# Editing a nanobody against ribosomal protein eS17

The target is small ribosomal subunit protein eS17 from Halobacteria.

Target sequence: MPVQPDYVKKVGGILLERYPEAFTDDFDRNKESVTVLTNVDSKSVRNRIAGYITRRGGEPPRTVEREPSSTAE

Starting nanobody, numbered sequentially along the chain: QVQLQESGGGLVQPGGSLTLSCAASGYGASTRMMGWFRQAPGKENEGVAAISSNGAYTTYADSVKGRFTISRDNAKDTVYLRMNSLKPEDTAIYYCASLLLMLLSESLVEYWGQGTQVTVSS

The two are predicted to dock like this:
């Protein structure tokens, strides 16, 4: 069954939100981070997830811009 | 196919410590992201902790933060759960699991271990 684009965005978004420190704007770094934070066996699918993350500059979805560890808004 | 075998369960007094081990074997078993779940009597299954394949990232349930530590030794294909300051409410069957993503969700579990009983009684 082909991997749907929505799956790549969902997984990439979850990883960015949960582990923002693991990702940057560097595709090679983001490939490695996807590899250690998932058990997705397909290299093609991992690379697509990493590509999505890289296109976002390694930044999580907008709902994570607040600073939850220092202050509440 | 990955096979998971837990060990180290047992009976311990409140405030005591116990370390669980999960040995992974089979094709592709090394380097897999792994975690622990538990099921207490009369309760739903609960995610406890998970560790990334390289050990650099960990996550914990709020109920165990500061008391439990997950670690791994990739040379032995083994993941550990060190449990300190144990309470009666930690009594459960503990299951080792591999997870598709680094999230404590039962729906993301690929393979389950057989379970090991931990009993904390005064």
């Amino acid at each position: 069954m082909p991997v749907q684009p929505d799956y790549v965005k969902k997984v990439g978004g979850i990883l960015l939100e949960r582990y923002p420190e693991a990702f940057t704007d560097d595709f090679d770094r983001n490939k490695e981070s996807v590899t250690v934070l998932t058990n997705v066996d397909s290299k093609s699918v991992r690379n697509r997830i990493a590509g999505y993350i890289t296109r976002r500059g390694g930044e999580p979805p907008r709902t994570v811009e607040r600073e939850p560890s220092s202050t509440a808004e | 196919q990955v096979q998971l075998q837990e060990s180290g369960g047992g009976l311990v007094q409140p405030g005591g410590s116990l370390t669980l081990s999960c040995a992974a074997s089979g094709y592709g078993a090394s380097t897999r992201m792994m975690g622990w779940f538990r099921q207490a009597p009369g309760k739903e299954n609960e995610g406890v902790a998970a560790i990334s394949s390289n050990g650099a990232y960990t996550t914990y349930a709020d109920s165990v933060k500061g008391r439990f530590t997950i670690s791994r030794d990739n040379a032995k294909d083994t993941v550990y759960l060190r449990m300190n300051s144990l309470k009666p409410e930690d009594t459960a069957i503990y299951y080792c699991a591999s997870l598709l993503l680094m999230l404590l969700s039962e729906s993301l579990v690929e393979y389950w271990g057989q379970g090991t009983q931990v009993t904390v009684s005064s």

All structures and outcomes here come from a computational model's assessment of the interface, and none is measured.

## The binder loops and the target's Val36 to Asp41 stretch

Trial 1 changes the binder's leucine 108 to tyrosine in CDR3, and predicted binding is greatly reduced. Leu108 has no stable contact with the target, yet with Tyr108 the model cannot place the binder reliably. The contacts do not explain this. The starting design remains the parent, the best design so far.

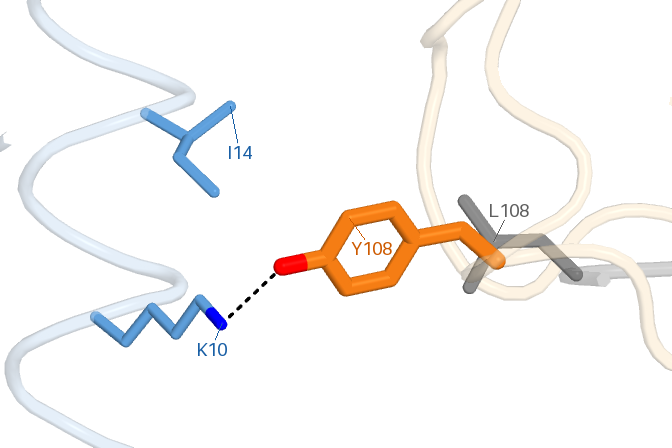
Leucine 108 to tyrosine near target Lys10 and Ile14, with the old side chain gray, the new one orange and target residues blue. In every panel, a dashed line is a polar contact in that particular model; the text counts only contacts that most of the models share.

Trial 2, serine 53 to glutamate in CDR2, ranks far lower than the parent. Ser53 forms a backbone-to-backbone hydrogen bond with target Val36, whereas Glu53 leaves the binding mode uncertain. Glutamate has the same backbone groups, so its charged side chain may suit these surroundings poorly.

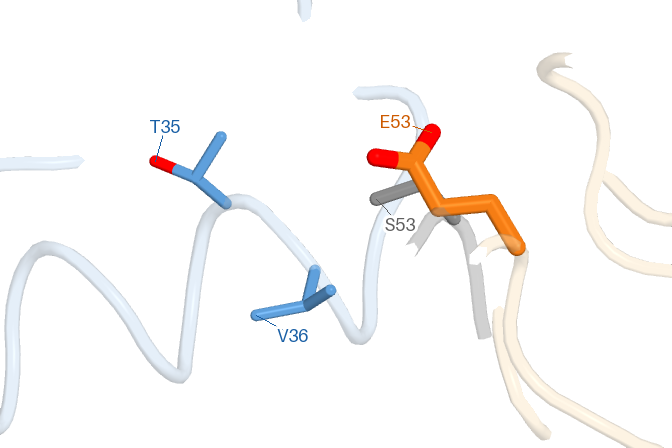
Serine 53 to glutamate beside target Thr35 and Val36.

Trial 3 pairs two CDR3 edits, leucine 100 to lysine and methionine 102 to leucine, and scores below the parent. Leu102 reproduces methionine's hydrogen bonds and packing with target Tyr19 and Leu37. Lys100 keeps the backbone bond to target Asn39 but loses leucine's contact with target Val40, and binder Leu101 loses touch with target Val11. Reduced nonpolar packing is a plausible cause, though neither edit is tested alone.

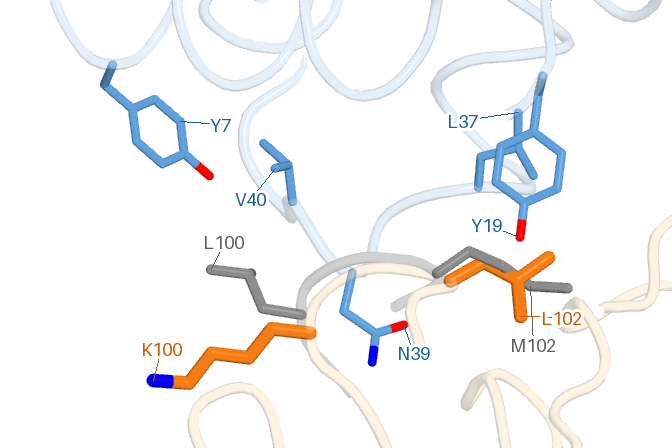
Leucine 100 to lysine and methionine 102 to leucine, with target Tyr19, Leu37, Asn39 and Val40.

In trial 4, arginine 32 to serine in CDR1 and glutamate 110 to methionine in CDR3 are predicted to diminish binding sharply. In the parent, both residues hydrogen-bond to target Asn39, and Arg32 also forms a salt bridge with target Asp41. The variant has no dependable placement, perhaps because it gives up two polar anchors at once.

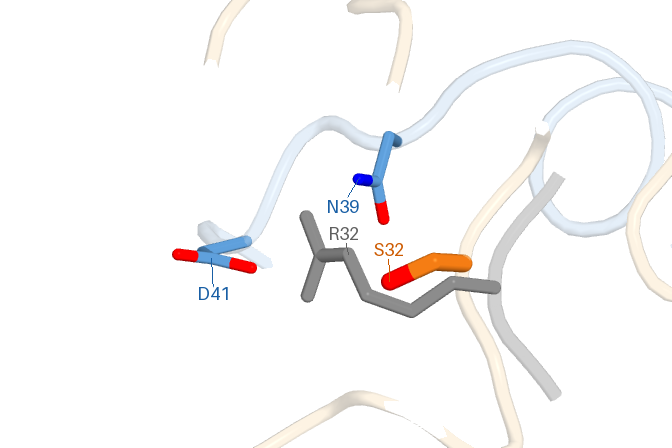
Arginine 32 to serine near target Asn39 and Asp41.

Trial 5 combines serine 53 to threonine with leucine 99 to isoleucine in CDR3, and the calculation strongly disfavors it. The original residues bond through their backbones to target Val36 and Asn39, respectively, while the variant's arrangement is unresolved. Both edits add a branch next to the backbone, which can restrict a loop, but their effects cannot be separated here.

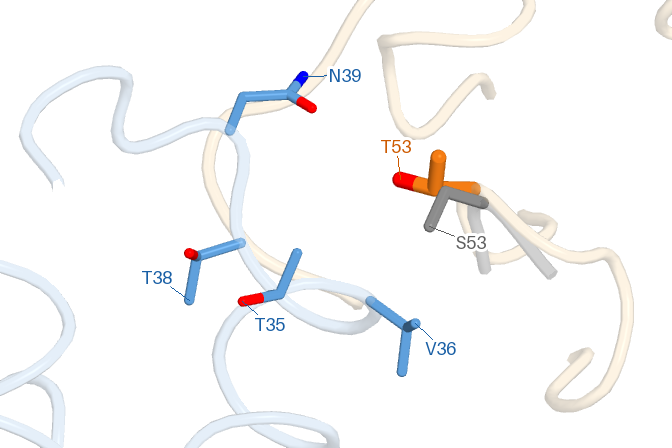
Serine 53 to threonine beside target Thr35, Val36, Thr38 and Asn39.

## CDR1 against target Leu37, Thr38 and Asn39

Trial 6 changes methionine 33 to valine in CDR1, and predicted binding is greatly improved. Like methionine, Val33 rests against target Leu37 and Thr38 and hydrogen-bonds through its backbone to target Asn39. It now packs against Asn39 too, as does binder Glu110, although binder Arg32 loses its bond to the Asn39 backbone. A shorter, more rigid nonpolar side chain probably lets this target segment settle more snugly. The Val33 design becomes the parent.

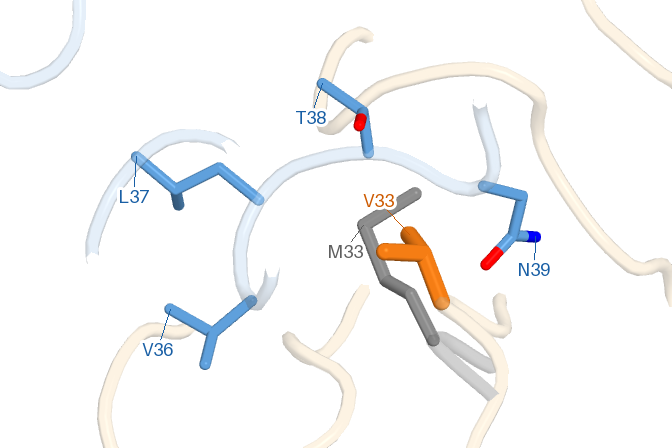
Methionine 33 to valine facing target Leu37, Thr38 and Asn39.

Trial 7, valine 33 to tyrosine with leucine 100 to valine, scores far below the new parent. Val33 and Leu100 both engage target Asn39, with Leu100 also reaching target Val40, but the edited binder cannot be positioned with confidence. A ring may crowd position 33, or valine may be too short at position 100.

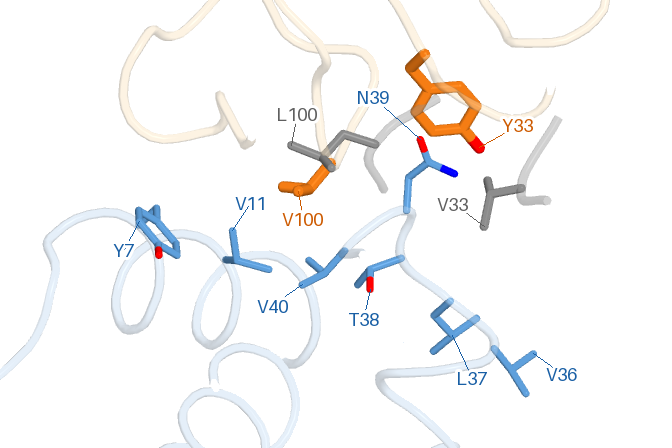
Valine 33 to tyrosine and leucine 100 to valine along target Val36 to Val40.

Trial 8 makes the single edit valine 33 to leucine and ranks much lower. Leu33 retains the backbone bond and the contacts with target Leu37 and Thr38, but no longer packs against target Asn39. Binder Arg32 regains its bond to the Asn39 backbone, restoring the pattern seen with methionine. Being nonpolar is apparently not enough here: shape seems to matter down to one carbon.

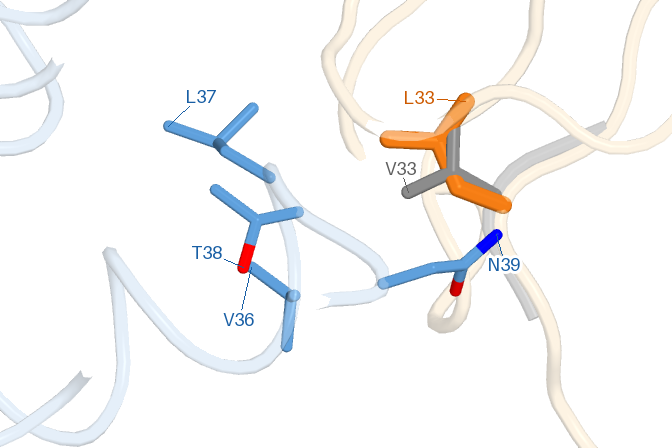
Valine 33 to leucine near target Leu37, Thr38 and Asn39, with the old binder laid onto the new pose.

For trial 9, valine 33 to phenylalanine and serine 53 to aspartate, predicted binding is heavily reduced. The parent's contacts from these positions to target Val36 through Asn39 give way to an uncertain complex. Bulk at position 33 and negative charge at position 53 both echo earlier losses, and either could be responsible.

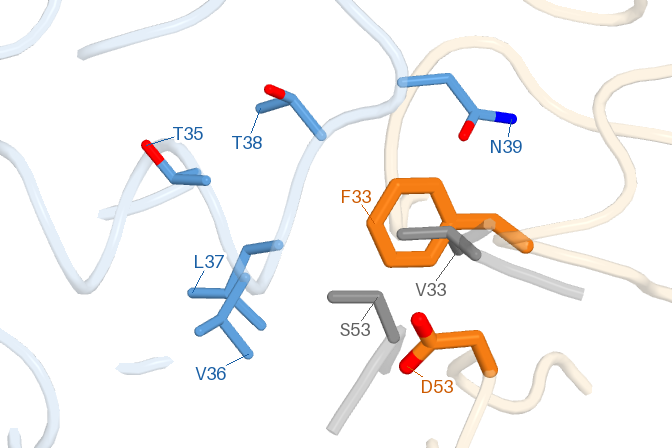
Valine 33 to phenylalanine and serine 53 to aspartate along target Thr35 to Asn39.

## CDR2 and the target helices

Trial 10 changes serine 52 to leucine in CDR2 and is strongly disfavored by the calculation. Ser52 only grazes target Val36 and Leu37, which might seem to invite a larger nonpolar residue. With Leu52, however, no reliable binding mode emerges, suggesting that there is little spare room.

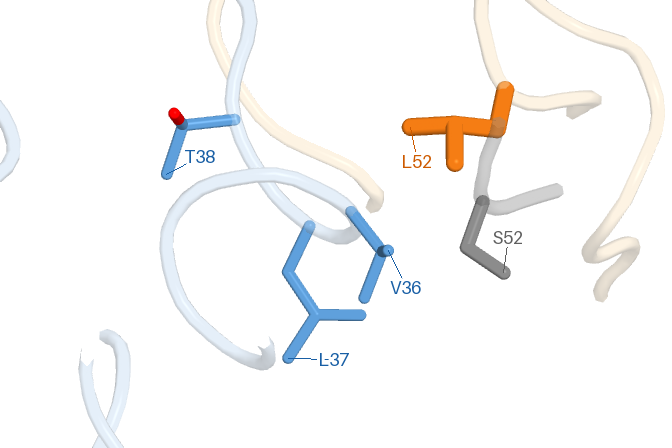
Serine 52 to leucine beside target Val36, Leu37 and Thr38.

Trial 11, serine 52 to phenylalanine, scores far below the parent. The light contact with target Val36 and Leu37 is again replaced by an unsettled placement. The ring may be too large, or the loop may depend on serine's hydroxyl for its shape.

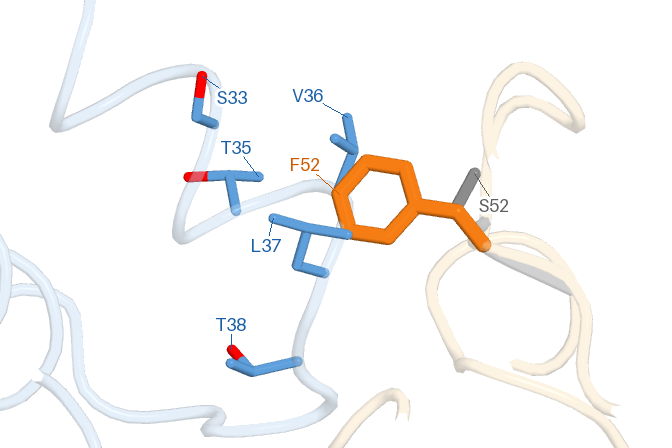
Serine 52 to phenylalanine near target Val36 and Leu37, with the variant laid onto the earlier design's pose.

In trial 12, tyrosine 57 to tryptophan in CDR2 and leucine 99 to isoleucine are together predicted to boost binding. Tyr57 lies against target Tyr19, Ala22, Val36 and Leu37. Trp57 keeps Ala22 and Leu37 but trades the other two for target Glu21. Ile99 preserves the backbone bond to target Asn39, and binder Leu100 gains packing against that residue.

The broader ring may cover the helical surface better, or isoleucine may steady CDR3, so the credit belongs to the pair. Isoleucine's presence here also points tentatively to Thr53 as the problem in trial 5, although the parent differs. Both edits join Val33 in the new parent.

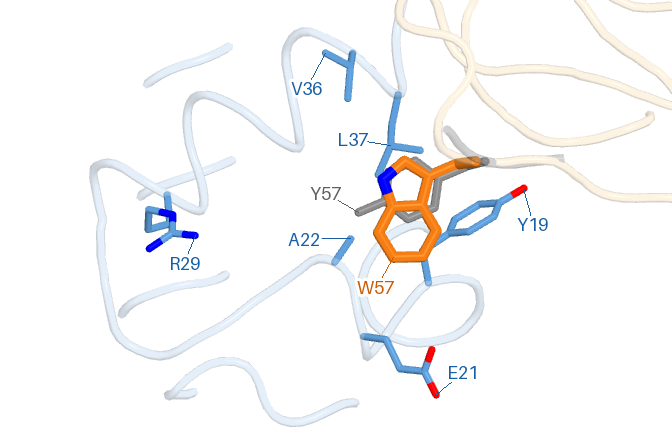
Tyrosine 57 to tryptophan among target Tyr19, Glu21, Ala22, Val36 and Leu37.

## The Asn39 contacts and their surroundings

Trial 13 couples arginine 32 to histidine with valine 33 to asparagine and ranks far lower than this parent. His32 still touches target Asn39 but lacks the salt bridge to target Asp41. Asn33 adds hydrogen bonds to the backbone of target Val36 and Leu37 while losing contact with target Thr38, and binder Ser53 loses its bond to Val36. The new polar contacts seem not to repay these losses.

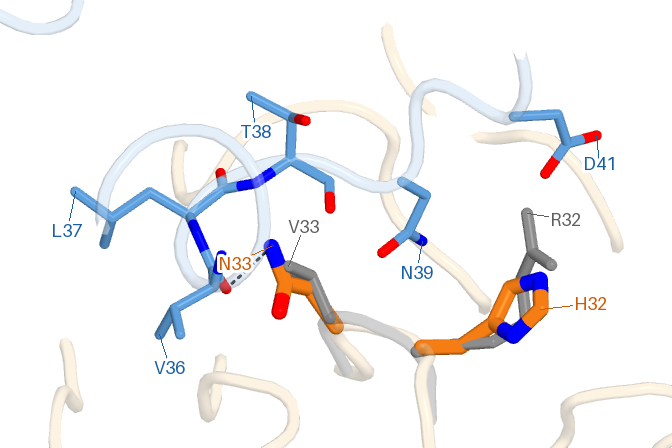
Arginine 32 to histidine and valine 33 to asparagine near target Val36 to Asn39 and Asp41.

With trial 14, leucine 101 to lysine in CDR3, predicted binding is sharply reduced. Leu101 nestles against target Val11 and Thr38, whereas the lysine variant cannot be placed reliably. Burying a charge against this largely nonpolar patch is probably costly.

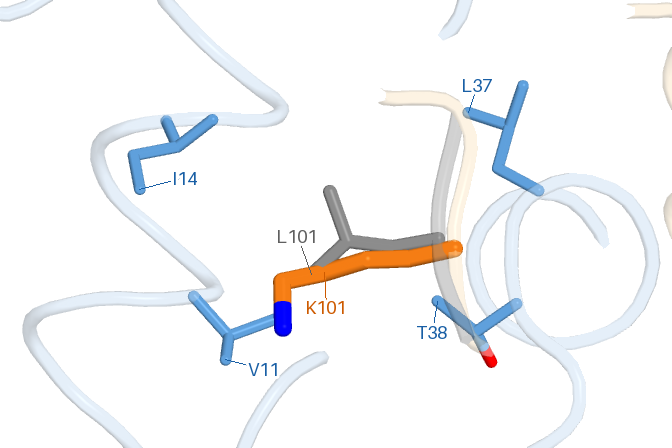
Leucine 101 to lysine among target Val11, Ile14, Leu37 and Thr38.

Trial 15, valine 33 to tyrosine with methionine 102 to glycine, is heavily disfavored. Val33 and Met102 both contact target Leu37, and Met102 also lies against target Tyr19. The variant's binding mode is unclear. Glycine removes a packing side chain and loosens the loop, while tyrosine adds bulk at position 33, so either could contribute.

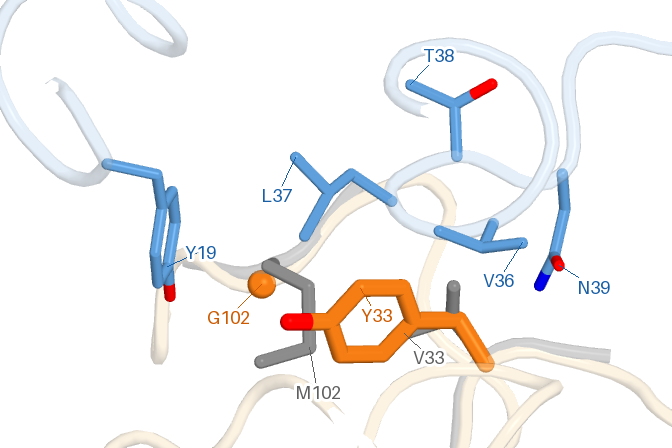
Valine 33 to tyrosine and methionine 102 to glycine near target Tyr19 and Leu37, with the variant laid onto the earlier design's pose.

Trial 16 changes asparagine 54 to histidine in CDR2 and is predicted to diminish binding greatly. Asn54 sits against target Val36, which His54 only brushes, while binder Trp57 picks up target Tyr19. The ring may fit less well beside Val36, but these small shifts hardly explain so large a drop.

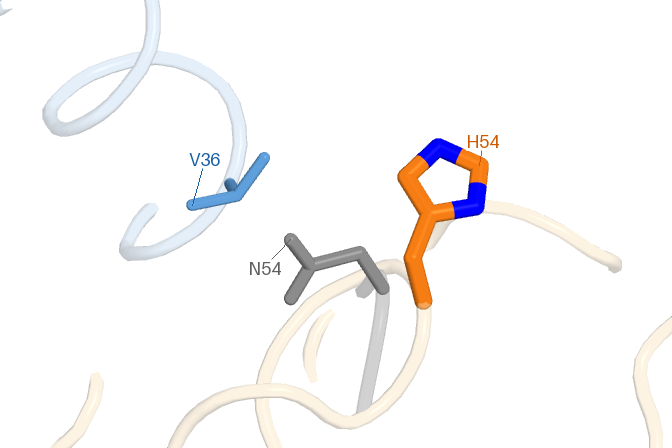
Asparagine 54 to histidine beside target Val36.

Trial 17, serine 52 to isoleucine, ranks much lower. Where serine lightly meets target Val36 and Leu37, isoleucine leaves the complex poorly defined. Together with leucine and phenylalanine, this suggests that the position needs to stay small, polar or both.

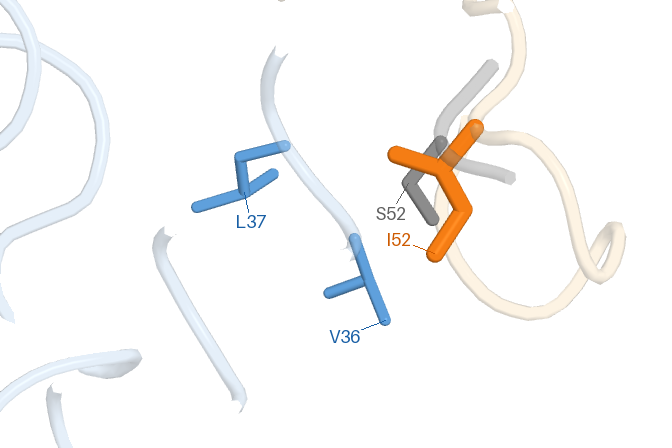
Serine 52 to isoleucine beside target Val36 and Leu37.

In trial 18, arginine 32 to serine and serine 53 to tyrosine score far below the parent. Ser32 hydrogen-bonds to target Thr35, Thr38 and Asn39 but gives up the salt bridge with target Asp41. Tyr53 keeps the backbone bond to target Val36 and adds packing there, so a large residue can fit. However, binder Val33, Leu100 and Glu110 all stop packing against Asn39, which, with the missing salt bridge, probably outweighs the gains.

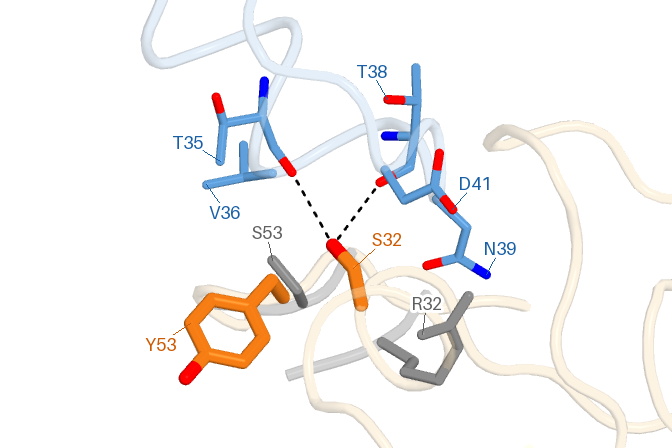
Arginine 32 to serine and serine 53 to tyrosine near target Thr35, Val36, Thr38, Asn39 and Asp41.

Trial 19 changes valine 33 to serine, and predicted binding is greatly reduced. Ser33 keeps the backbone bond to target Asn39 and adds a hydrogen bond to the backbone of target Val36, but loses valine's packing against target Leu37, Thr38 and Asn39. Small size alone appears insufficient without a nonpolar surface to fill the space.

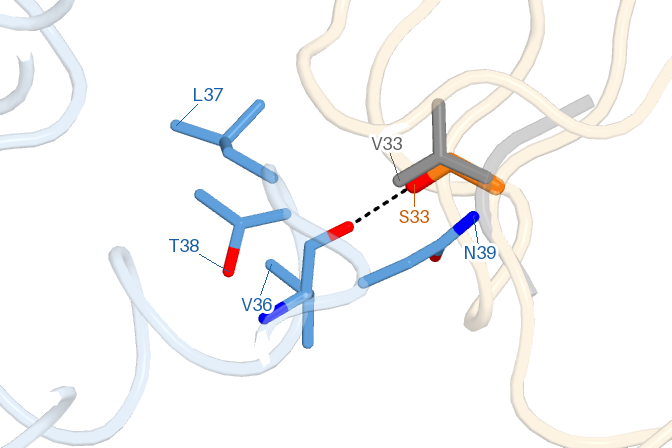
Valine 33 to serine facing target Val36 to Asn39.

## What this target wants from a binder

The best design comes from trial 12 and carries methionine 33 to valine, tyrosine 57 to tryptophan and leucine 99 to isoleucine. It ranks far higher than the starting nanobody, and its interface is predicted with confidence.

Final sequence: QVQLQESGGGLVQPGGSLTLSCAASGYGASTRVMGWFRQAPGKENEGVAAISSNGAWTTYADSVKGRFTISRDNAKDTVYLRMNSLKPEDTAIYYCASILLMLLSESLVEYWGQGTQVTVSS

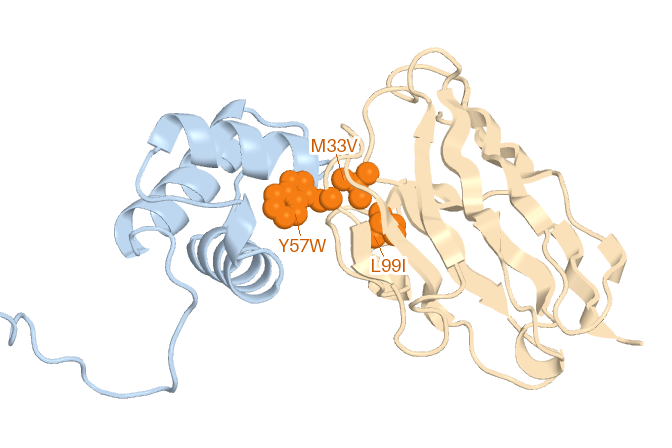
The whole final complex, with the target pale blue, the binder pale orange and the side chains that differ from the start as orange spheres.

The predictions favor a binder that closely follows the target's Val36 to Asp41 stretch. Target Asn39 is the hub, with hydrogen bonds from the backbones of binder Val33, Ile99 and Leu100 and from binder Glu110. Binder Ser53 and Met102 add backbone bonds to target Val36 and Leu37.

The clearest preference is for compact, nonpolar valine at binder position 33. The calculation also favors keeping positively charged Arg32 opposite target Asp41, and nonpolar Leu100, Leu101 and Met102 against target Val40, Val11 and Tyr19, respectively. Aromatic Trp57 beside target Glu21, Ala22 and Leu37 is favored together with Ile99. Several of these preferences rest on paired edits and are less certain.

The predictions argue against longer, aromatic or polar residues at binder position 33, bulky nonpolar residues at 52, lysine at 101, and the replacements tried for Ser53, Asn54 and Leu108. A new hydrogen bond is no guarantee of better predicted binding, especially when it comes at the cost of the packing around target Asn39.